An arginine in one of the target's helices sits amid a patch of aromatic and acidic side chains, and a nanobody is modelled against that patch. The target is a GDSL-like lipase/acylhydrolase family protein from an unclassified Lachnospiraceae bacterium. All structures and binding changes here are computed, and none is measured.

Target sequence: MNNIYEREQNNYKNLNQVANANGVVLVGSTFAKEIPVCELRQTFQLDCDLYNRSYTDLSIYDAKDLIVECMDSLSPHKLLLNLGETDLERGFHTITEIVGAYETLIKELKQHAPYCQLVIVSVCDSDYATKPGALNRQLELMAKRNKCQFADISSAKASTSPCVKAFDILRFFMLDRLTLSDVILANA

Starting nanobody: QVQLVESGGGLVQAGGSLRLSCAASGFPISDGDNGWYRQAPGKEREFVAAITRANGRTYYADSVKGRFTISRDNAKNTVYLQMNSLKPEDTAVYYCAVLLRERGTLYEAKRYWGQGTQVTVSS

Predicted structure:
């Protein structure tokens, strides 16, 4: 079966054979895929195994089996989810439908890997896109309902280096010692 | 240049069928998410059906589910909308669209539209 994720999926299967278990994994769509987590881990001196397993044009409706495969292969203790971007761009679903599908996905992932902590990452906002703001408000409420952390990277879009700014925020959610002060400083 | 040209519209009686075609040029049709939209007089444009790039997953508005079928022929670079069991409420201008990512803007996609084809369903 051909699908738009097949090339990345095959590459990740090879990488997963040599990866360390019990680390932190980022799974998102096109923006998240462009975050150079290996280089930025070194730059910010993070002491964790960190892997990017994102897919170009990853819809929430396509994500479950890809994430489950990742969980089975890497056994992450923490998973950062950056989904919703592709679903907004396509416009096939309302925000309510997108959030409903995402909440179903979260519940299925928690059932599959109950000791994996989930972090819900906001969609990166844009200057003239009010829909990302509306989605991100609902994602924050969804994360609270499901006892997940919420990482707001919406300010990264306005940065001259959006991937670096997003990582600068996200690194605080990759560490076990995260505090409210750390999050406030990263967003300043 | 990206171009989309719709054809196959016309007048049909309620209960009838039509097949719309959308011929693409300037890009392979499989590179984008392809869709059909419609706009009735005095109403906003609404989503009808879509087929996603490569794997061909399909989506339908509730109002057309079970009656309309979207398909794609990569060899002819064409997207189709088969419309069965047509109703007067389906009367509209039907537009083909594609959502593509441009080179050099990895985070942004752009939607391109055809000129539209009229479908009129008489009672």
């Amino acid at each position: 079966m051909n699908n738009i994720y097949e090339r990345e999926q095959n590459n990740y299967k090879n990488l997963n054979q040599v990866a360390n278990a019990n680390g932190v994994v980022l799974v998102g769509s096109t923006f998240a895929k462009e975050i150079p987590v290996c280089e930025l881990r070194q730059t910010f001196q993070l002491d964790c195994d960190l892997y990017n397993r994102s897919y170009t044009d990853l819809s929430i409706y396509d994500a479950k089996d890809l994430i489950v495969e990742c969980m089975d292969s890497l056994s992450p203790h923490k998973l950062l989810l950056n989904l919703g971007e592709t679903d907004l761009e396509r416009g096939f679903h309302t925000i309510t439908e997108i959030v409903g599908a995402y909440e179903t996905l979260i519940k299925e992932l928690k059932q599959h890997a109950p000791y994996c902590q989930l972090v819900i990452v906001s969609v990166c906002d844009s200057d003239y896109a009010t829909k990302p703001g509306a989605l991100n408000r609902q994602l924050e409420l969804m994360a609270k309902r499901n006892k997940c952390q919420f990482a707001d990277i919406s300010s990264a879009k306005a940065s001259t280096s959006p991937c670096v700014k997003a990582f600068d925020i996200l690194r605080f959610f990759m560490l076990d010692r995260l505090t409210l002060s750390d999050v406030i400083l990263a967003n300043a | 240049q990206v171009q989309l040209v719709e054809s196959g519209g016309g007048l049909v009686q309620a209960g009838g069928s039509l097949r719309l075609s959308c011929a693409a040029s300037g890009f392979p049709i499989s590179d984008g998410d392809n869709g059909w939209y419609r706009q009735a007089p005095g109403k906003e444009r609404e989503f009808v059906a879509a087929i996603t790039r490569a794997n061909g997953r399909t989506y339908y508005a509730d109002s057309v589910k079970g009656r309309f079928t979207i398909s794609r022929d990569n060899a002819k670079n064409t997207v189709y909308l088969q419309m069965n069991s047509l109703k007067p409420e389906d009367t509209a201008v039907y537009y083909c669209a594609v959502l593509l990512r441009e080179r050099g803007t990895l985070y942004e996609a752009k939607r391109y539209w055809g000129q539209g084809t009229q479908v009129t369903v008489s009672s």

Residues are numbered sequentially along each chain, without an antibody numbering scheme. Every mutation is in the nanobody, and each variant is compared with the parent, the best design up to that point.

Y107, in CDR3, has no steady contact with the target. Is predicted binding diminished in the Y107->K variant? No, it is essentially undiminished. The lysine finds no lasting partner either, which probably explains the indifference. The parent stays.

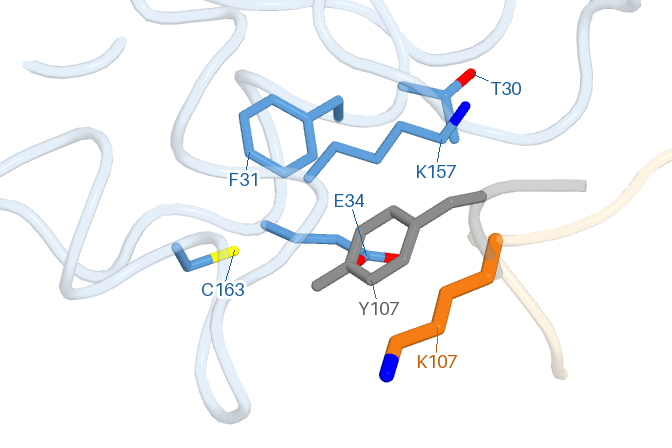
Y107->K near the target's F31, E34 and K157, with the old side chain gray, the new one orange and target residues blue. In every panel, a dashed line is a polar contact in that particular model; some don't hold up in repeat predictions, and the text doesn't count them.

Y59, in CDR2, rests against the target's loop residues F92 and H93, while Y107 is unengaged. How should Y59->F + Y107->K be rated for predicted affinity: positive, negative or null? Negative, most likely. The model cannot place this variant reliably, so contacts offer no explanation. Since Y107->K alone is neutral, suspicion falls on Y59->F or the combination. Neither is kept.

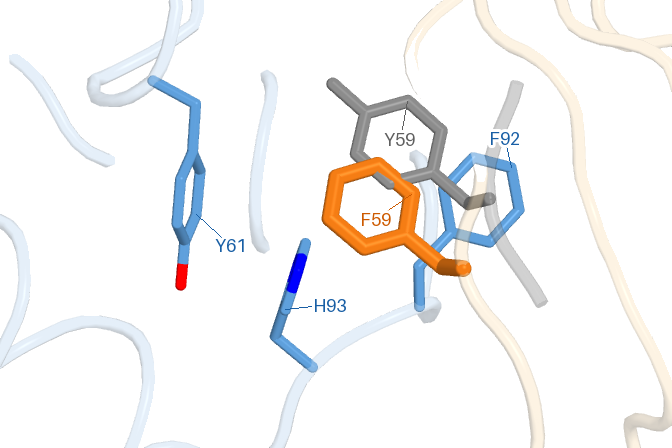
Y59->F beside the target's Y61, F92 and H93.

N55, in CDR2, only grazes the target's N2 and N3. Might the N55->S variant be expected to bind more poorly? Yes, poorer binding is expected. No dependable pose emerges, and such faint original contacts do not account for the loss. N55 stays.

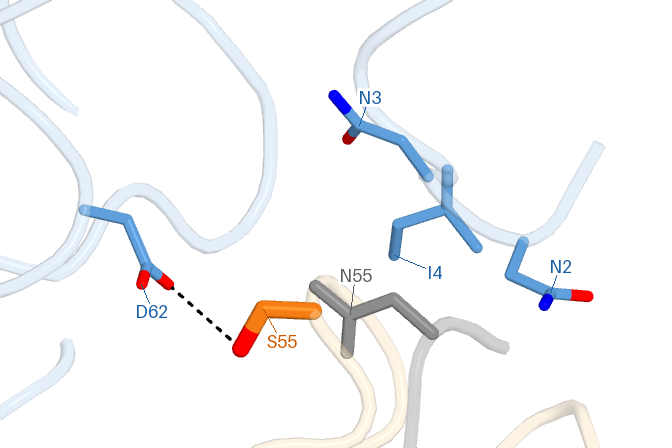
N55->S near the target's N2, N3, I4 and D62.

In CDR3, L106 lies against the target's E34, and A109 just brushes its E89. Is predicted binding diminished in the L106->I + A109->K variant? No; it is enhanced. I106 keeps the E34 contact, while K109 lies along E89 and forms salt bridges with both it and the target's D57. The nanobody's R101 gives up its own E89 bridge and its contact with the target's T30. A lysine between two carboxylates is a plausible source of the gain, although neither mutation is tested alone. This variant becomes the parent.

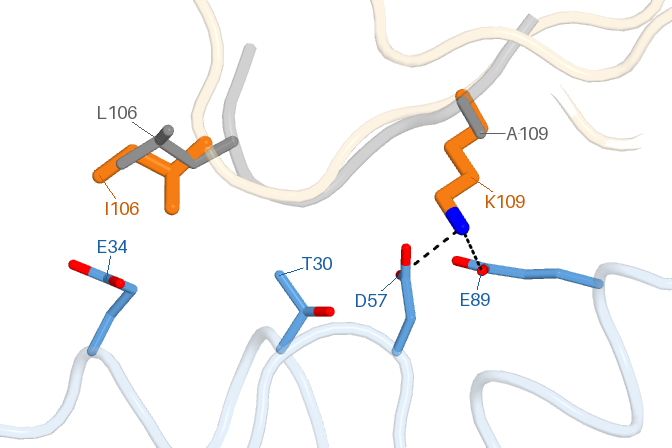
L106->I + A109->K with the target's T30, E34, D57 and E89.

E108, in CDR3, sits close to the like-charged D127 of the target. Is E108->R positive, negative or null for predicted affinity? Null, most likely. The arginine contacts D127 and forms a salt bridge, yet gains nothing appreciable, perhaps because water screens charges at the edge of the site. E108 stays.

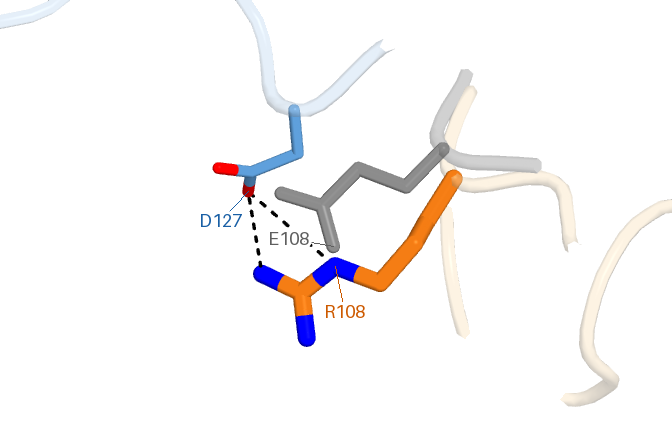
E108->R beside the target's D127.

In the present parent, Y107 leans on the target's F31 and K157. Should Y107->F be expected to bind more poorly? No; it should bind better. The phenylalanine settles against the target's T30, F31 and E34. Without a hydroxyl to keep hydrated, the ring may fit more snugly against this helical surface. The mutation is carried forward.

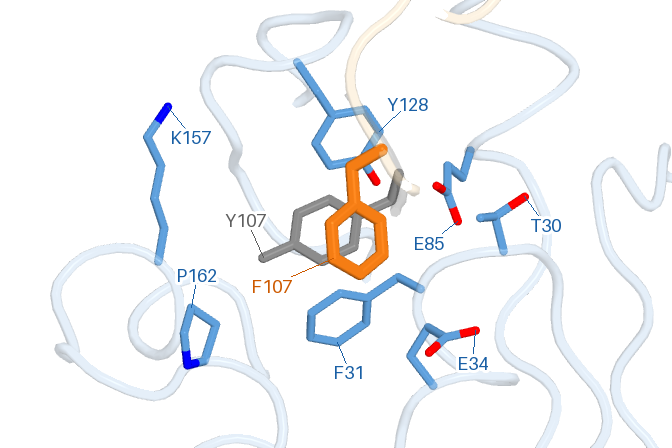
Y107->F among target residues including T30, F31, E34 and K157.

Y59 still rests on the target's F92 and H93. Is predicted binding diminished by Y59->F alone on this parent? No; it is enhanced. The ring keeps both neighbours and adds the target's Y61, so a plain aromatic may suit this cluster. The mutation fared worse alongside Y107->K on the starting design, which suggests that its effect depends on context. F59 joins the parent.

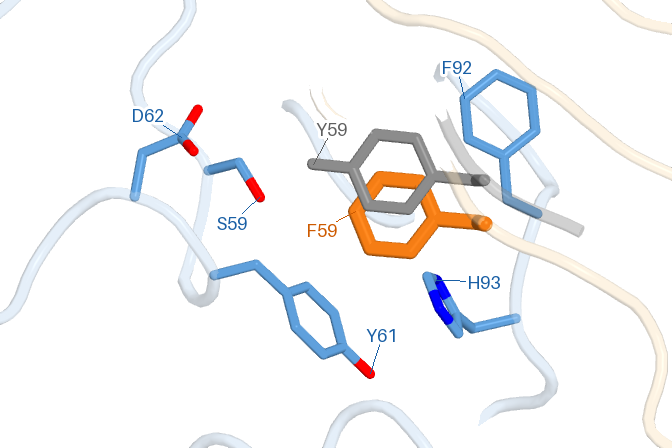
Y59->F with the target's Y61, F92 and H93.

A50, in CDR2, touches the target's F92, and I106 touches its E34. Does A50->F + I106->K rate as positive, negative or null for predicted affinity? Strongly negative, most likely. The complex has no trustworthy pose. A large ring may crowd F92, or lysine may be a poor substitute for isoleucine, but the pair does not separate these possibilities. Both are dropped.

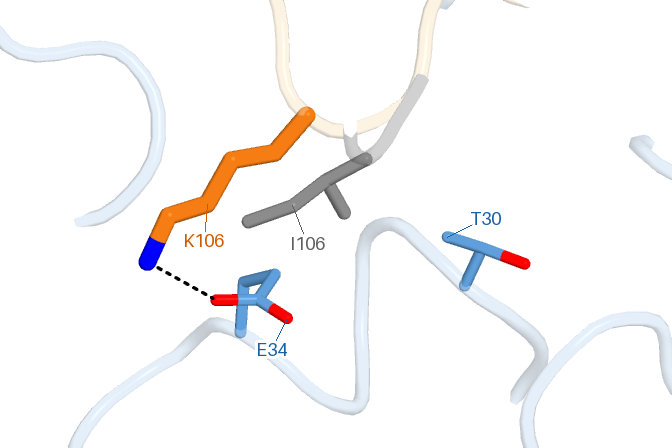
I106->K, one mutation of the pair, near the target's T30 and E34.

A54, in CDR2, sits against the target's I4. Might the A54->V variant be expected to bind more poorly? Yes, far poorer binding is expected. The valine holds no steady target contact. The loop, as it stands in this parent, may be unable to seat a branched side chain against I4. A54 stays.

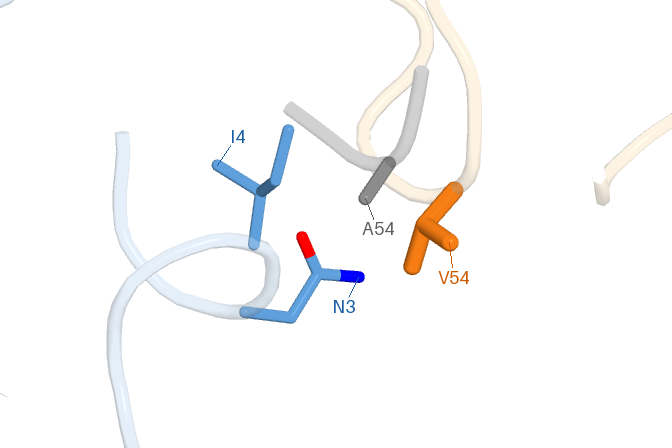
A54->V near the target's N3 and I4.

I106 lies against the target's E34. Is predicted binding diminished in the I106->R variant? Yes, sharply. The arginine keeps that contact and adds a salt bridge to E34, but the nanobody's R101 loses its bridge to the target's D57, and its E108 comes close to the target's D127. The long, charged side chain seems to disturb CDR3 at a cost greater than the new ion pair repays. I106 is retained.

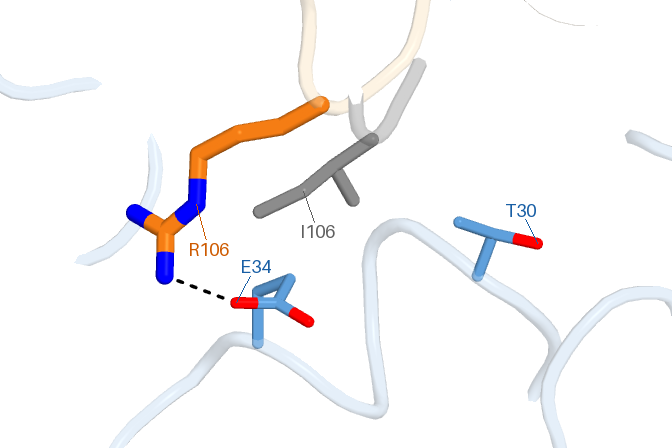
I106->R beside the target's T30 and E34.

R101, in CDR3, forms a salt bridge with the target's D57. Is R101->G positive, negative or null for predicted affinity? Strongly negative, most likely. Glycine makes no lasting contact, and a new one between the nanobody's A54 and the target's Y5 does not compensate. The lost charge pair probably matters, and glycine may also loosen the loop. R101 stays.

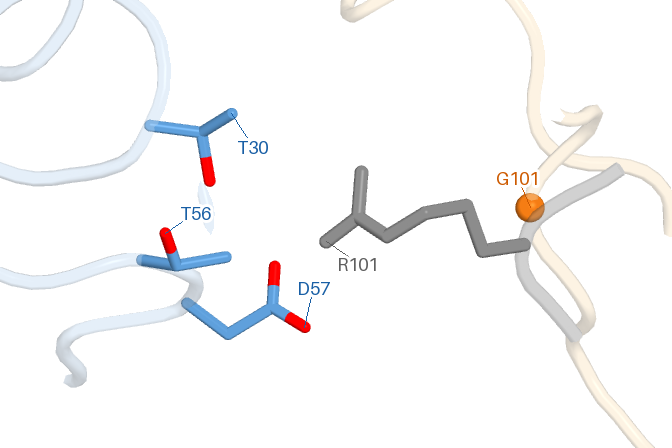
R101->G near the target's T30, T56 and D57.

In CDR2, R53 touches the target's I4 and forms a salt bridge with its D57, while A54 also touches I4. Would R53->Y + A54->V be expected to bind more poorly? No; it should bind better. Y53 lies against D57 and hydrogen-bonds to it. V54 contacts the target's I4 and Y5 and makes a backbone-to-backbone hydrogen bond with I4. Since valine alone is strongly unfavorable, replacing R53 apparently lets it settle in, though the tyrosine's effect on its own is unknown. The pair is carried forward.

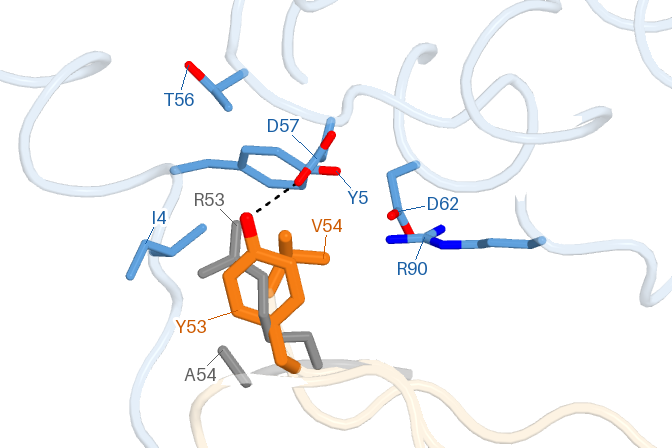
R53->Y + A54->V with target residues including I4, Y5 and D57.

V54 holds those contacts with the target's I4 and Y5. The nanobody's R57, also in CDR2, lies against the target's Y61, hydrogen-bonds to its backbone and forms a salt bridge with the target's D62. Is predicted binding diminished in the V54->E + R57->N variant? Yes, greatly. E54 still touches I4 but loses Y5 and the backbone bond, and N57 manages only a hydrogen bond to D62. A charge on a nonpolar patch and a lost salt bridge could each contribute. The parent stays.

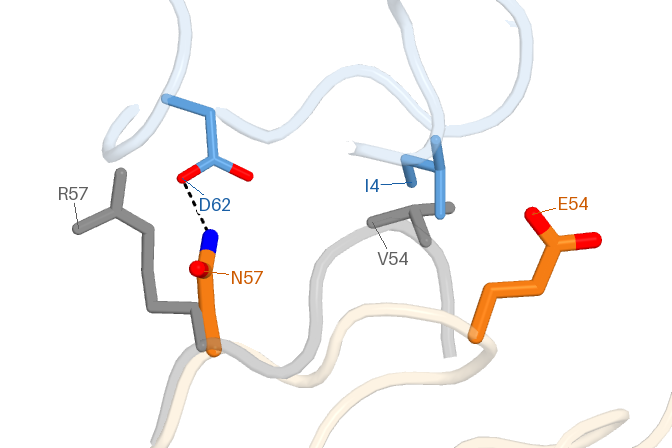
V54->E + R57->N near the target's I4 and D62, with the old nanobody laid onto the new pose.

A50 touches the target's F92. Should A50->I be rated positive, negative or null for predicted affinity? Negative, most likely. Isoleucine contacts the same ring and gains no other partner. Together with the earlier variant containing A50->F, this suggests there is little spare room. A50 is kept.

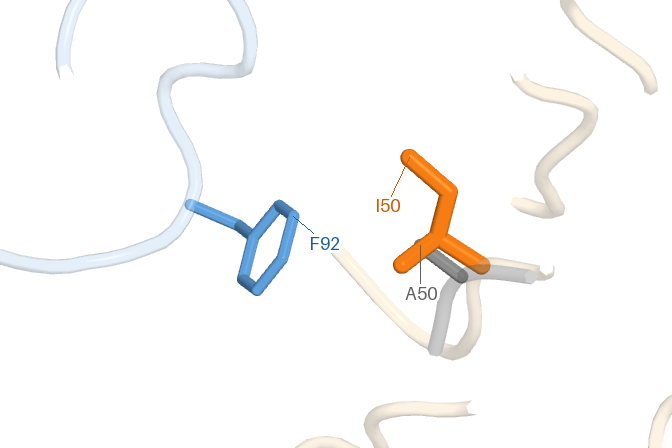
A50->I against the target's F92.

F59 contacts the target's Y61, F92 and H93. Might the reversion F59->Y be expected to bind more poorly? No; binding should be similar. Tyrosine loses Y61, and the nanobody's D33 no longer lies against the target's R90, but its T52 and N55 pick up the target's F92 and Y5, respectively. These shifts may cancel, so phenylalanine's advantage appears conditional. F59 stays.

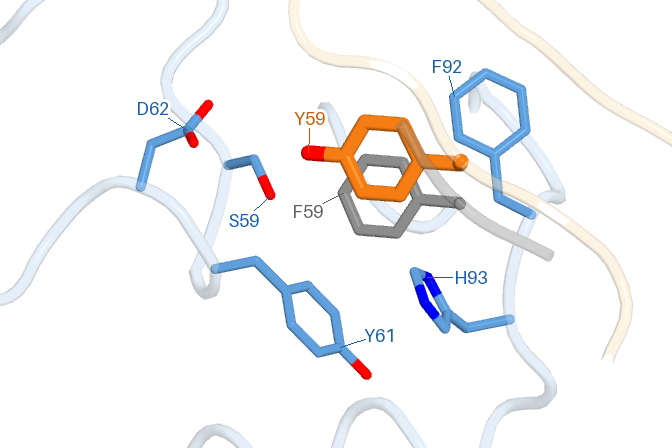
F59->Y with the target's Y61, F92 and H93.

The best design is the starting nanobody with R53->Y + A54->V + Y59->F + L106->I + Y107->F + A109->K. It is predicted to bind far better than the start, with a confidently modelled interface.

Final nanobody: QVQLVESGGGLVQAGGSLRLSCAASGFPISDGDNGWYRQAPGKEREFVAAITYVNGRTFYADSVKGRFTISRDNAKNTVYLQMNSLKPEDTAVYYCAVLLRERGTIFEKKRYWGQGTQVTVSS

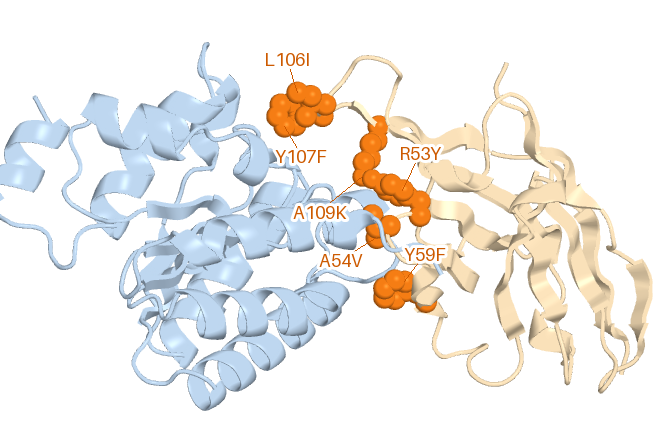
The final complex, with the target pale blue, the nanobody pale orange and the side chains that differ from the start as orange spheres.

Against this target, the predictions favor positive side chains facing its acids: R101 at D57, K109 between D57 and E89, and R57 at D62. They favor phenylalanine at nanobody position 107 against the target's T30, F31 and E34, with a compact nonpolar residue at 106. The target's F92 is best met by an aromatic ring at 59 and a small residue at 50, while its I4 and Y5 suit V54 when accompanied by Y53. The target's R90 is held by the nanobody's D33, T52, L99 and R111, and its F92 also by the framework's F47, though no variant tests these positions.

The predictions argue against bulk at 50, a long positive side chain at 106, serine at 55, glycine at 101, valine at 54 beside R53, and E54 paired with N57. An added salt bridge alone is no assurance of better predicted binding, as the arginines at 106 and 108 show.